Scientist: The surface our nanobody covers on the Helicobacter lumazine-binding protein combines a helical face, neighbouring strands and loops. Both chains are numbered sequentially, without antibody numbering.

Target: MSKCKNLKRRGFLKTSVKIAGVLAFGSTPNCFASYNKIKGEKMTKISEYEAIIQVIQTYLEGSNQGKSEIVKQAFAKDAIMQGTNKDGSLVSGSIENLYKVLDESGEAKDTKSRIDVLYVDESIASVRVIIENWHGLNFTDLHQLFKSNGKWKIVAKAYHTY

Starting nanobody: QVQLVESGGGLVQPGGSLRLSCAASGFTFLQPLQGWFRQDPGKEREFVAALDIADDSIAYADSVKGRFTISRDNAKNTLYLQMNNPKPEDTAVYYCARSFTSRDMRNKDEYKYWGQGTQVTVSS

Folding the sequences together gives this model.
Amino acid sequence: MSKCKNLKRRGFLKTSVKIAGVLAFGSTPNCFASYNKIKGEKMTKISEYEAIIQVIQTYLEGSNQGKSEIVKQAFAKDAIMQGTNKDGSLVSGSIENLYKVLDESGEAKDTKSRIDVLYVDESIASVRVIIENWHGLNFTDLHQLFKSNGKWKIVAKAYHTY
Amino acid sequence: QVQLVESGGGLVQPGGSLRLSCAASGFTFLQPLQGWFRQDPGKEREFVAALDIADDSIAYADSVKGRFTISRDNAKNTLYLQMNNPKPEDTAVYYCARSFTSRDMRNKDEYKYWGQGTQVTVSS
């Protein structure tokens, strides 16, 4: 570690966990900060969950504000969406359909949501989202996420409108 | 391109009946708040009837209650206004409207999408 100061690592470092008990604490204390795991090391399992939850939070925040430019940050460019309207009619196609309706729907106030990360393994994740009172409508979403170039994005959304 | 198109307007005699239709096209998502408004020249649009698909609630203006019925055909994505026993004061241009917002079904300012209107004339 050539530089102990100015470790402005974006979030946590990648992967390899340094065993704190094996890291004899006789090392200089000023360099222990560098053991926030650096560089190409794998993110911890908890950090992956936090990153995935943040992606979903971005989707929810943008959806509640009616701002597609926020929601786009959560989705892969080629993401797909399929689901139902409350009357049983289908919605299918590109995630661009979501962006159009968000730009037209305006702000949804007093929405409640719950995020359940169902599965995470390496570059894939599945998340269930429950949404209540988005413009008077309720939803259950299933989101499939994929990690590439160190970033999680939603690649498929399926949902049911209640 | 999203569109609401009213039809079924025209001349009707007092005591007769008329059914207005509002066909929706180009909408990817279903707007839960759907309603009918009417307007005389020189006046503001006034509420006639609305339904909210989210909770199945229906509201009518007092002046049409018991005579007009709002309904919807889900398969056709079409809203209806059945006008029974119309009166000369029901003469107006009728507009359908939709929105995601449902805070006040009777308030025209809650509605984001509007049709171009259909004239109903009840002869005196």

Colleague: The structures are computed, so every effect on binding is a prediction, not a measurement. Each mutant is compared with the parent sequence, the best so far, which changes only when I say so.

Scientist: What about Phe100Trp in the binder's CDR3? The phenylalanine rests against target Val101, Ser105, Trp134 and His135.

Colleague: The modelled interface improves, making this the parent sequence. Tryptophan has the same partners, and its larger ring probably fills the space between helix and loop better.

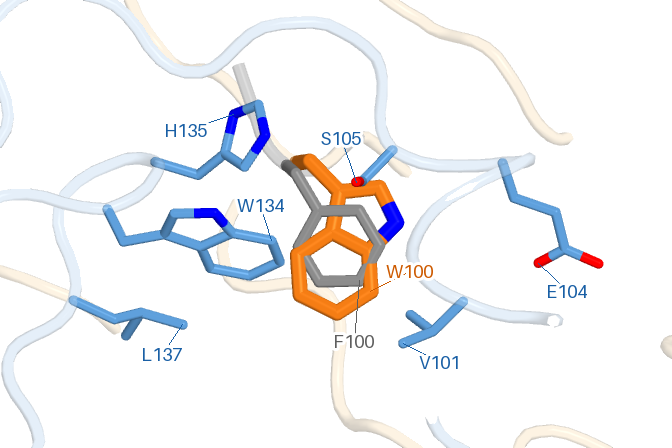
Phe100Trp near target Val101, Trp134 and His135, with the old side chain gray, the new orange and target residues blue. Throughout, dashed lines are the polar contacts of just the one model drawn; the discussion ignores those that don't recur across predictions.

Scientist: And Thr28Tyr in CDR1, where threonine touches target Val91 and Asn97?

Colleague: It ranks lower. Tyrosine keeps only Asn97, and binder Phe29 also loses Val91, suggesting that the ring disturbs the loop's seating.

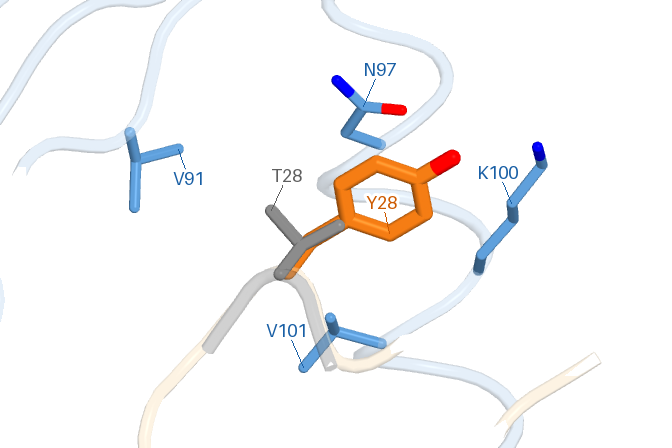
Thr28Tyr near target Val91 and Asn97.

Scientist: Suppose we combine Ala54Leu and Tyr113Phe. In CDR2, Ala54 touches target Gly136 and hydrogen-bonds through its backbone to Lys86. In CDR3, Tyr113 lies against target Glu104 and hydrogen-bonds to it.

Colleague: That mutant is far less likely to bind, by the model, and has no reliable placement. Leucine may crowd the target loop, but this pair cannot assign blame.

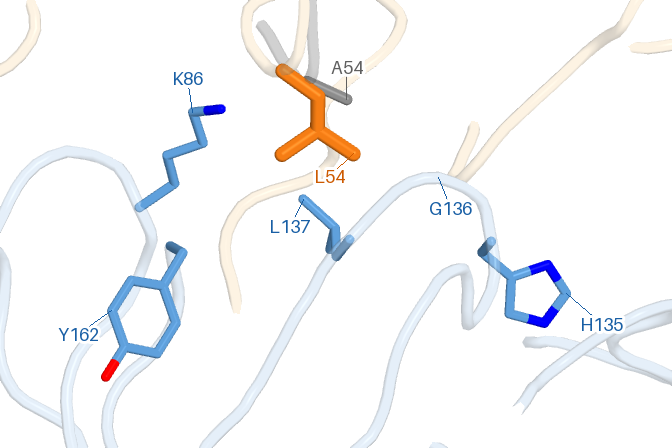
Ala54Leu, overlaid on the parent's pose, near target Lys86, Gly136 and Leu137.

Scientist: What does Ala54Trp alone do at that spot beside Gly136?

Colleague: It is predicted to weaken binding greatly, again without a dependable pose. Such a close backbone approach probably leaves room only for a small side chain.

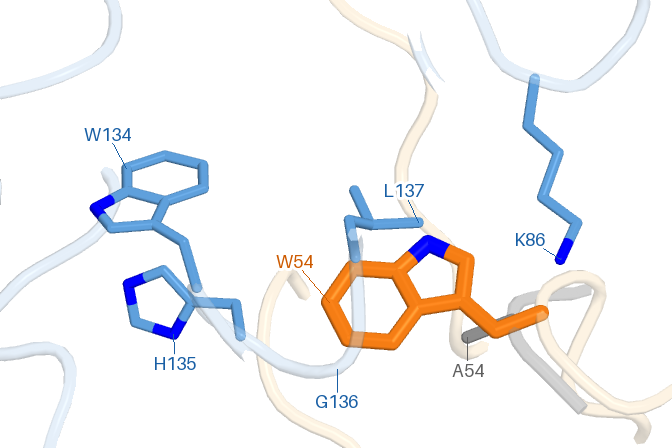
Ala54Trp, overlaid on the parent's pose, near target Lys86, Gly136 and Leu137.

Scientist: How about Thr28His with Arg103Asp? Thr28 meets Val91 and Asn97, while CDR3's Arg103 sits near the similarly charged target Lys109.

Colleague: Together they are expected to reduce affinity. Histidine loses Val91 and aspartate finds no lasting partner, though binder Thr101 settles against target His135. Any relief of repulsion apparently fails to compensate, but the effects aren't separated.

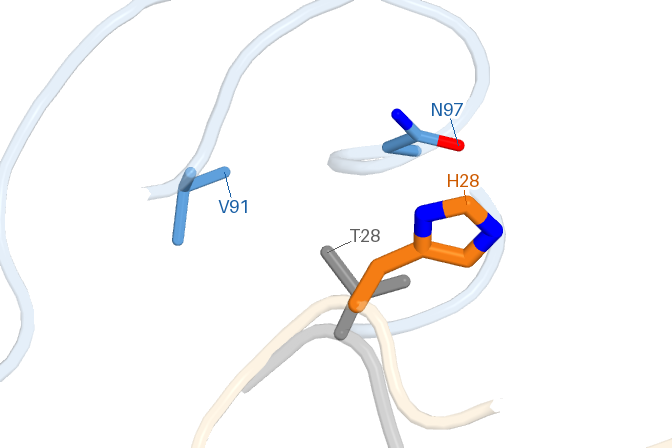
Thr28His near target Val91 and Asn97.

Scientist: In CDR2, Ile53 leans on target Lys86. What happens with Ile53Glu?

Colleague: The modelled interface deteriorates, and the pose becomes uncertain. An opposite charge doesn't guarantee a salt bridge; isoleucine may suit lysine's hydrocarbon stem better.

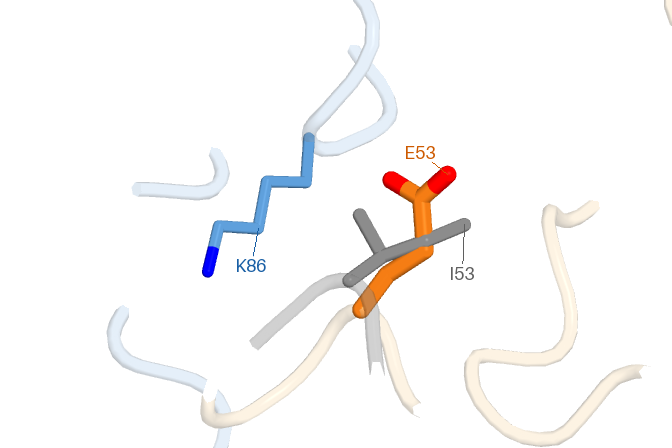
Ile53Glu beside target Lys86.

Scientist: And Thr101Ser in CDR3, where threonine just grazes target His135?

Colleague: It ranks about level, so threonine stays. Serine grazes His135 too, suggesting the methyl group matters little, although binder Tyr113 stops packing against Glu104.

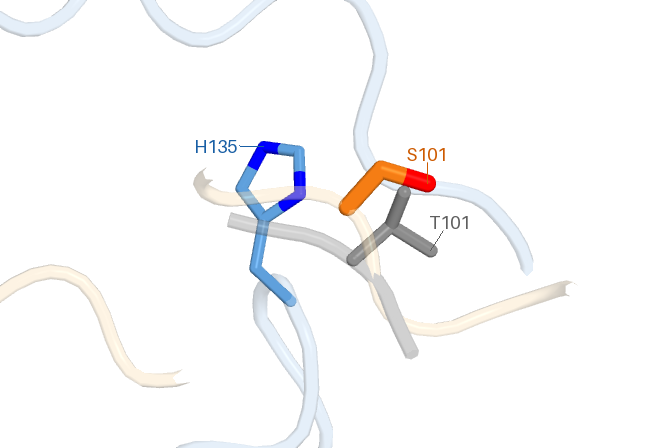
Thr101Ser beside target His135.

Scientist: Consider Thr28Leu with Tyr113Phe, replacing the threonine on Val91 and Asn97 and the tyrosine bonded to Glu104.

Colleague: This pair is predicted to strengthen binding, and both enter the parent sequence. Leu28 keeps those partners and adds a backbone hydrogen bond to target Asn85. Phe113 still touches Glu104 without the hydrogen bond, while binder Lys112 loses its packing there. Better CDR1 seating is plausible, but neither mutation is isolated.

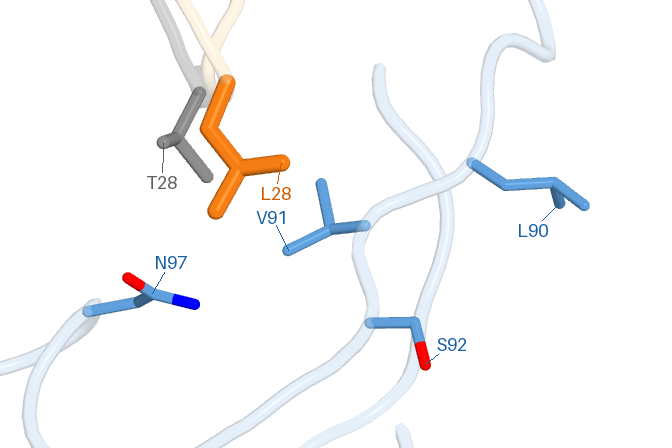
Thr28Leu near target Leu90, Val91 and Asn97.

Scientist: With Leu28 on Val91 and Asn97 and bonded to Asn85, what does Leu28Phe do?

Colleague: By the model, it is less likely to bind. The packing partners remain but the hydrogen bond goes, perhaps because the ring displaces the backbone.

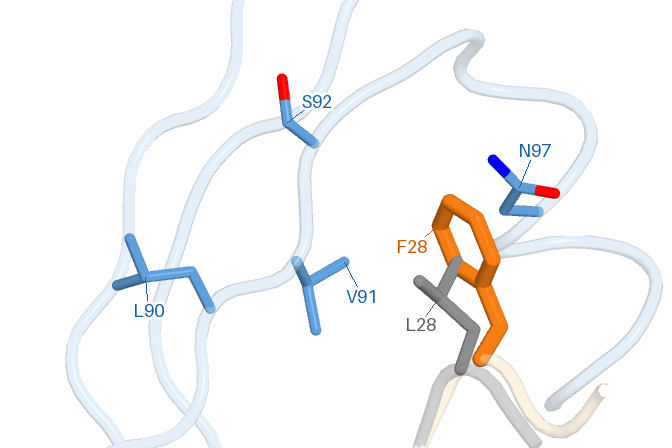
Leu28Phe near target Leu90, Val91 and Asn97.

Scientist: And Leu28Val, a smaller replacement among the same neighbours?

Colleague: Valine ranks lower than leucine. It also keeps Val91 and Asn97 but loses the Asn85 bond, so shape seems to matter beyond hydrophobicity.

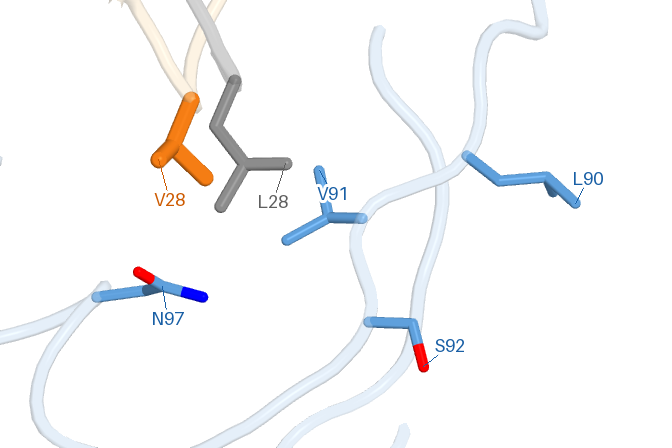
Leu28Val near target Leu90, Val91 and Asn97.

Scientist: What if Leu28Phe comes with Phe29Gln? Next to Leu28's site, Phe29 nestles among target Met81, Val91, Asn97 and Val101.

Colleague: Expected affinity falls sharply, and no convincing pose emerges. Leu28Phe alone costs less, which implicates the glutamine, probably a poor match for this largely nonpolar patch.

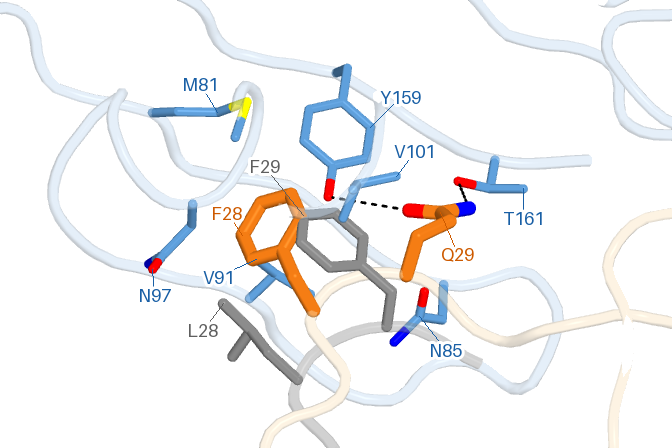
Phe29Gln and Leu28Phe near target Met81, Asn85, Val91 and Val101.

Scientist: How do Leu28Thr and Phe29Tyr fare in place of those same two residues?

Colleague: The modelled interface deteriorates. Tyrosine keeps phenylalanine's partners and adds target Leu98, while threonine retains the packing but lacks the Asn85 bond. That loss or a buried hydroxyl could be responsible.

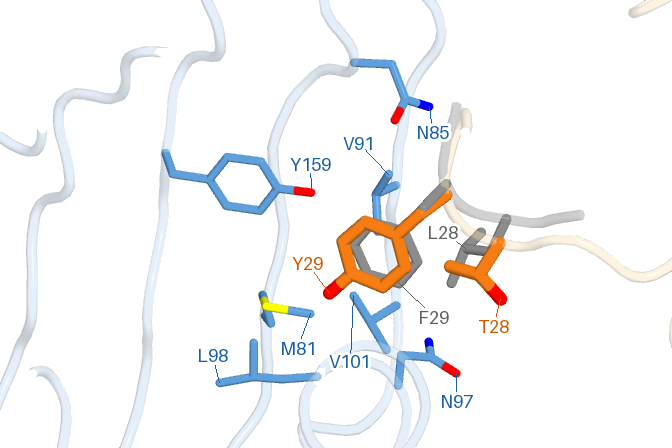
Phe29Tyr and Leu28Thr near target Met81, Val91, Leu98 and Val101.

Scientist: Back at binder Thr101, with its light touch on His135, what about Thr101Gln?

Colleague: It ranks far lower and cannot be placed with confidence. The longer side chain may not fit, though the contacts don't establish why.

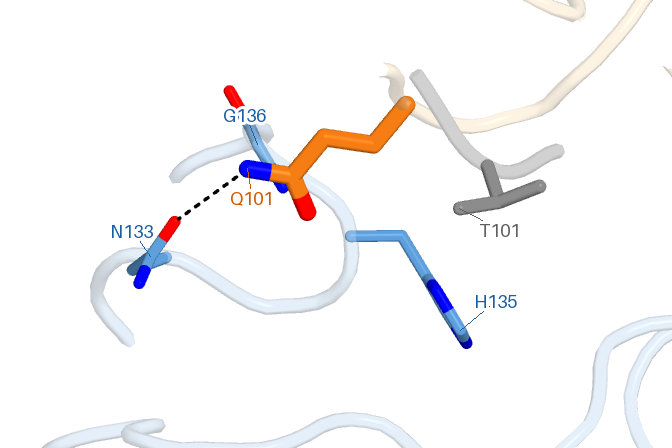
Thr101Gln near target Asn133, His135 and Gly136.

Scientist: Phe113 lies against the target's Glu104. What follows from Phe113Asn?

Colleague: Predicted binding weakens. Asparagine hardly reaches Glu104, and binder Lys112 loses a hydrogen bond to that glutamate's backbone. A broad ring probably supports this edge better.

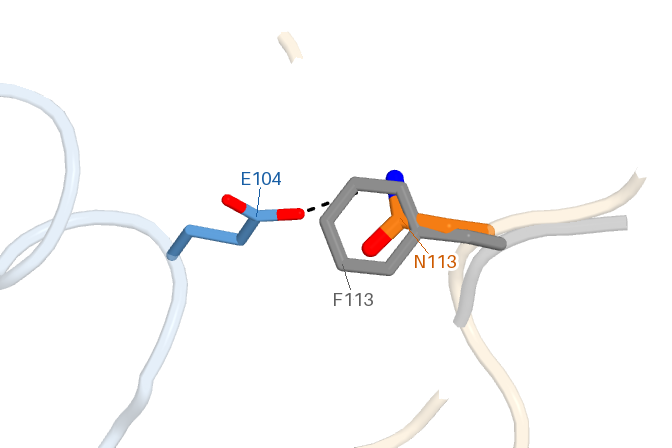
Phe113Asn beside target Glu104.

Scientist: And Ile53Tyr? The isoleucine meets Lys86 through both packing and a backbone hydrogen bond.

Colleague: The model makes it much less likely to bind. Both interactions persist, so the contacts leave the drop unexplained.

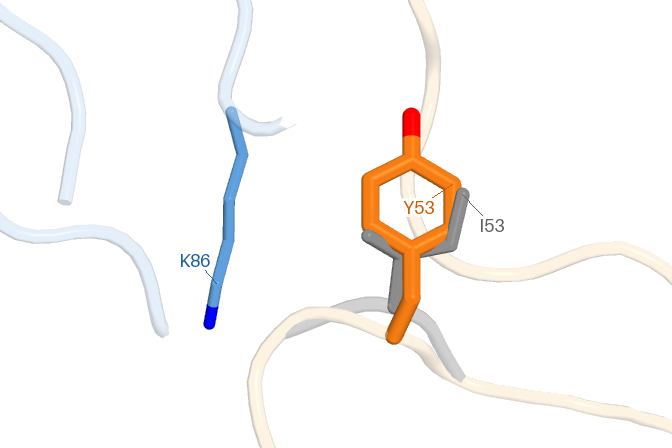
Ile53Tyr beside target Lys86.

Scientist: What does Thr101Asn do where threonine skims His135?

Colleague: It is expected to enhance affinity and becomes the parent sequence. Asparagine only brushes target Ser105, Glu107 and His135, but binder Gln31 and Trp100 gain hydrogen bonds to Glu104. The benefit may be indirect, with an amide shorter than glutamine's helping position the loops.

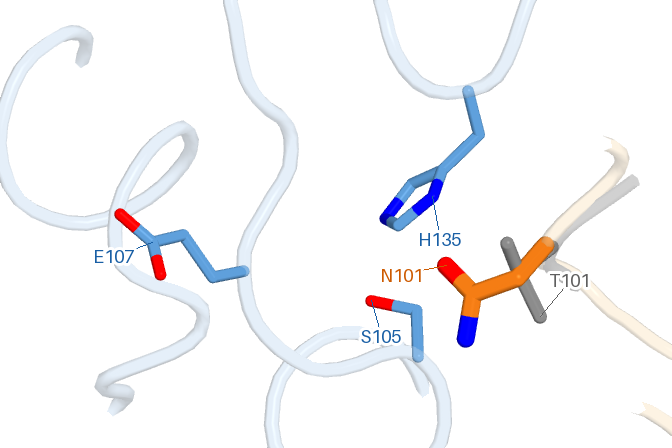
Thr101Asn near target Ser105, Glu107 and His135.

Scientist: How about Asp55Arg with Arg106Tyr? CDR2's Asp55 makes slight contact with Lys86, and CDR3's Arg106 has no consistent target partner.

Colleague: The modelled interface improves, and both are kept. Arg55 lightly touches target Asn133, His135 and Gly136, Tyr106 has no regular contact, and binder Asp56 gains a salt bridge to Lys86. That bridge may explain the gain, but neither mutation can be credited alone.

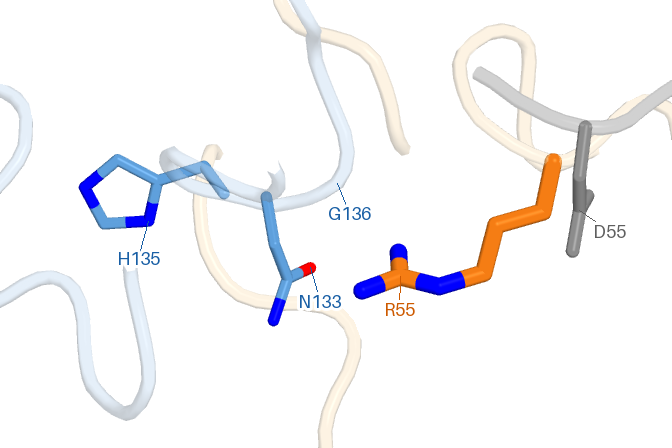
Asp55Arg near target Asn133, His135 and Gly136.

Scientist: Which design comes out best overall?

Colleague: That last mutant, carrying Thr28Leu, Asp55Arg, Phe100Trp, Thr101Asn, Arg106Tyr and Tyr113Phe. It ranks far higher than the start, with moderate confidence in its predicted interface.

Final nanobody: QVQLVESGGGLVQPGGSLRLSCAASGFLFLQPLQGWFRQDPGKEREFVAALDIARDSIAYADSVKGRFTISRDNAKNTLYLQMNNPKPEDTAVYYCARSWNSRDMYNKDEYKFWGQGTQVTVSS

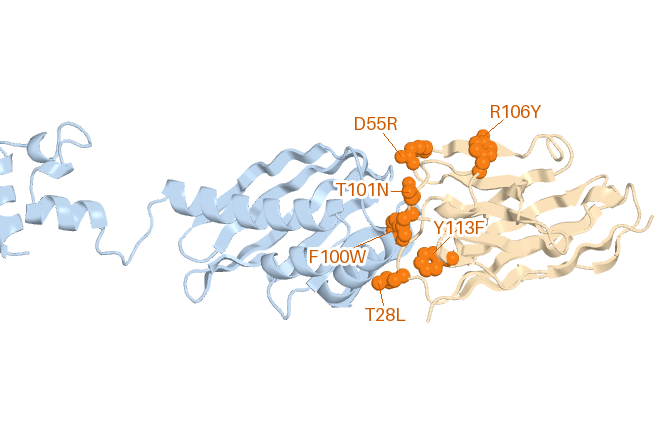
The final complex, with the target pale blue, the binder pale orange and side chains that differ from the start as orange spheres.

Scientist: So what does this target want from a binder?

Colleague: The predictions favor leucine at binder position 28 and phenylalanine at 29 over the target's Val91 patch, with backbone bonds from Leu28 and Leu30 to target Asn85. They favor tryptophan at 100 between the helix and His135, asparagine at 101, and an aromatic ring at 113 against target Glu104, which also accepts hydrogen bonds from binder Gln31 and Trp100.

Around target Lys86 they favor isoleucine at 53 and a small residue at 54. Binder Asp56 and Arg72 form salt bridges with target Lys86 and Asp87, though neither is varied here. The changes they disfavor are rings at 28, bulk at 54, glutamate or tyrosine at 53, asparagine at 113, and glutamine at 29 or 101.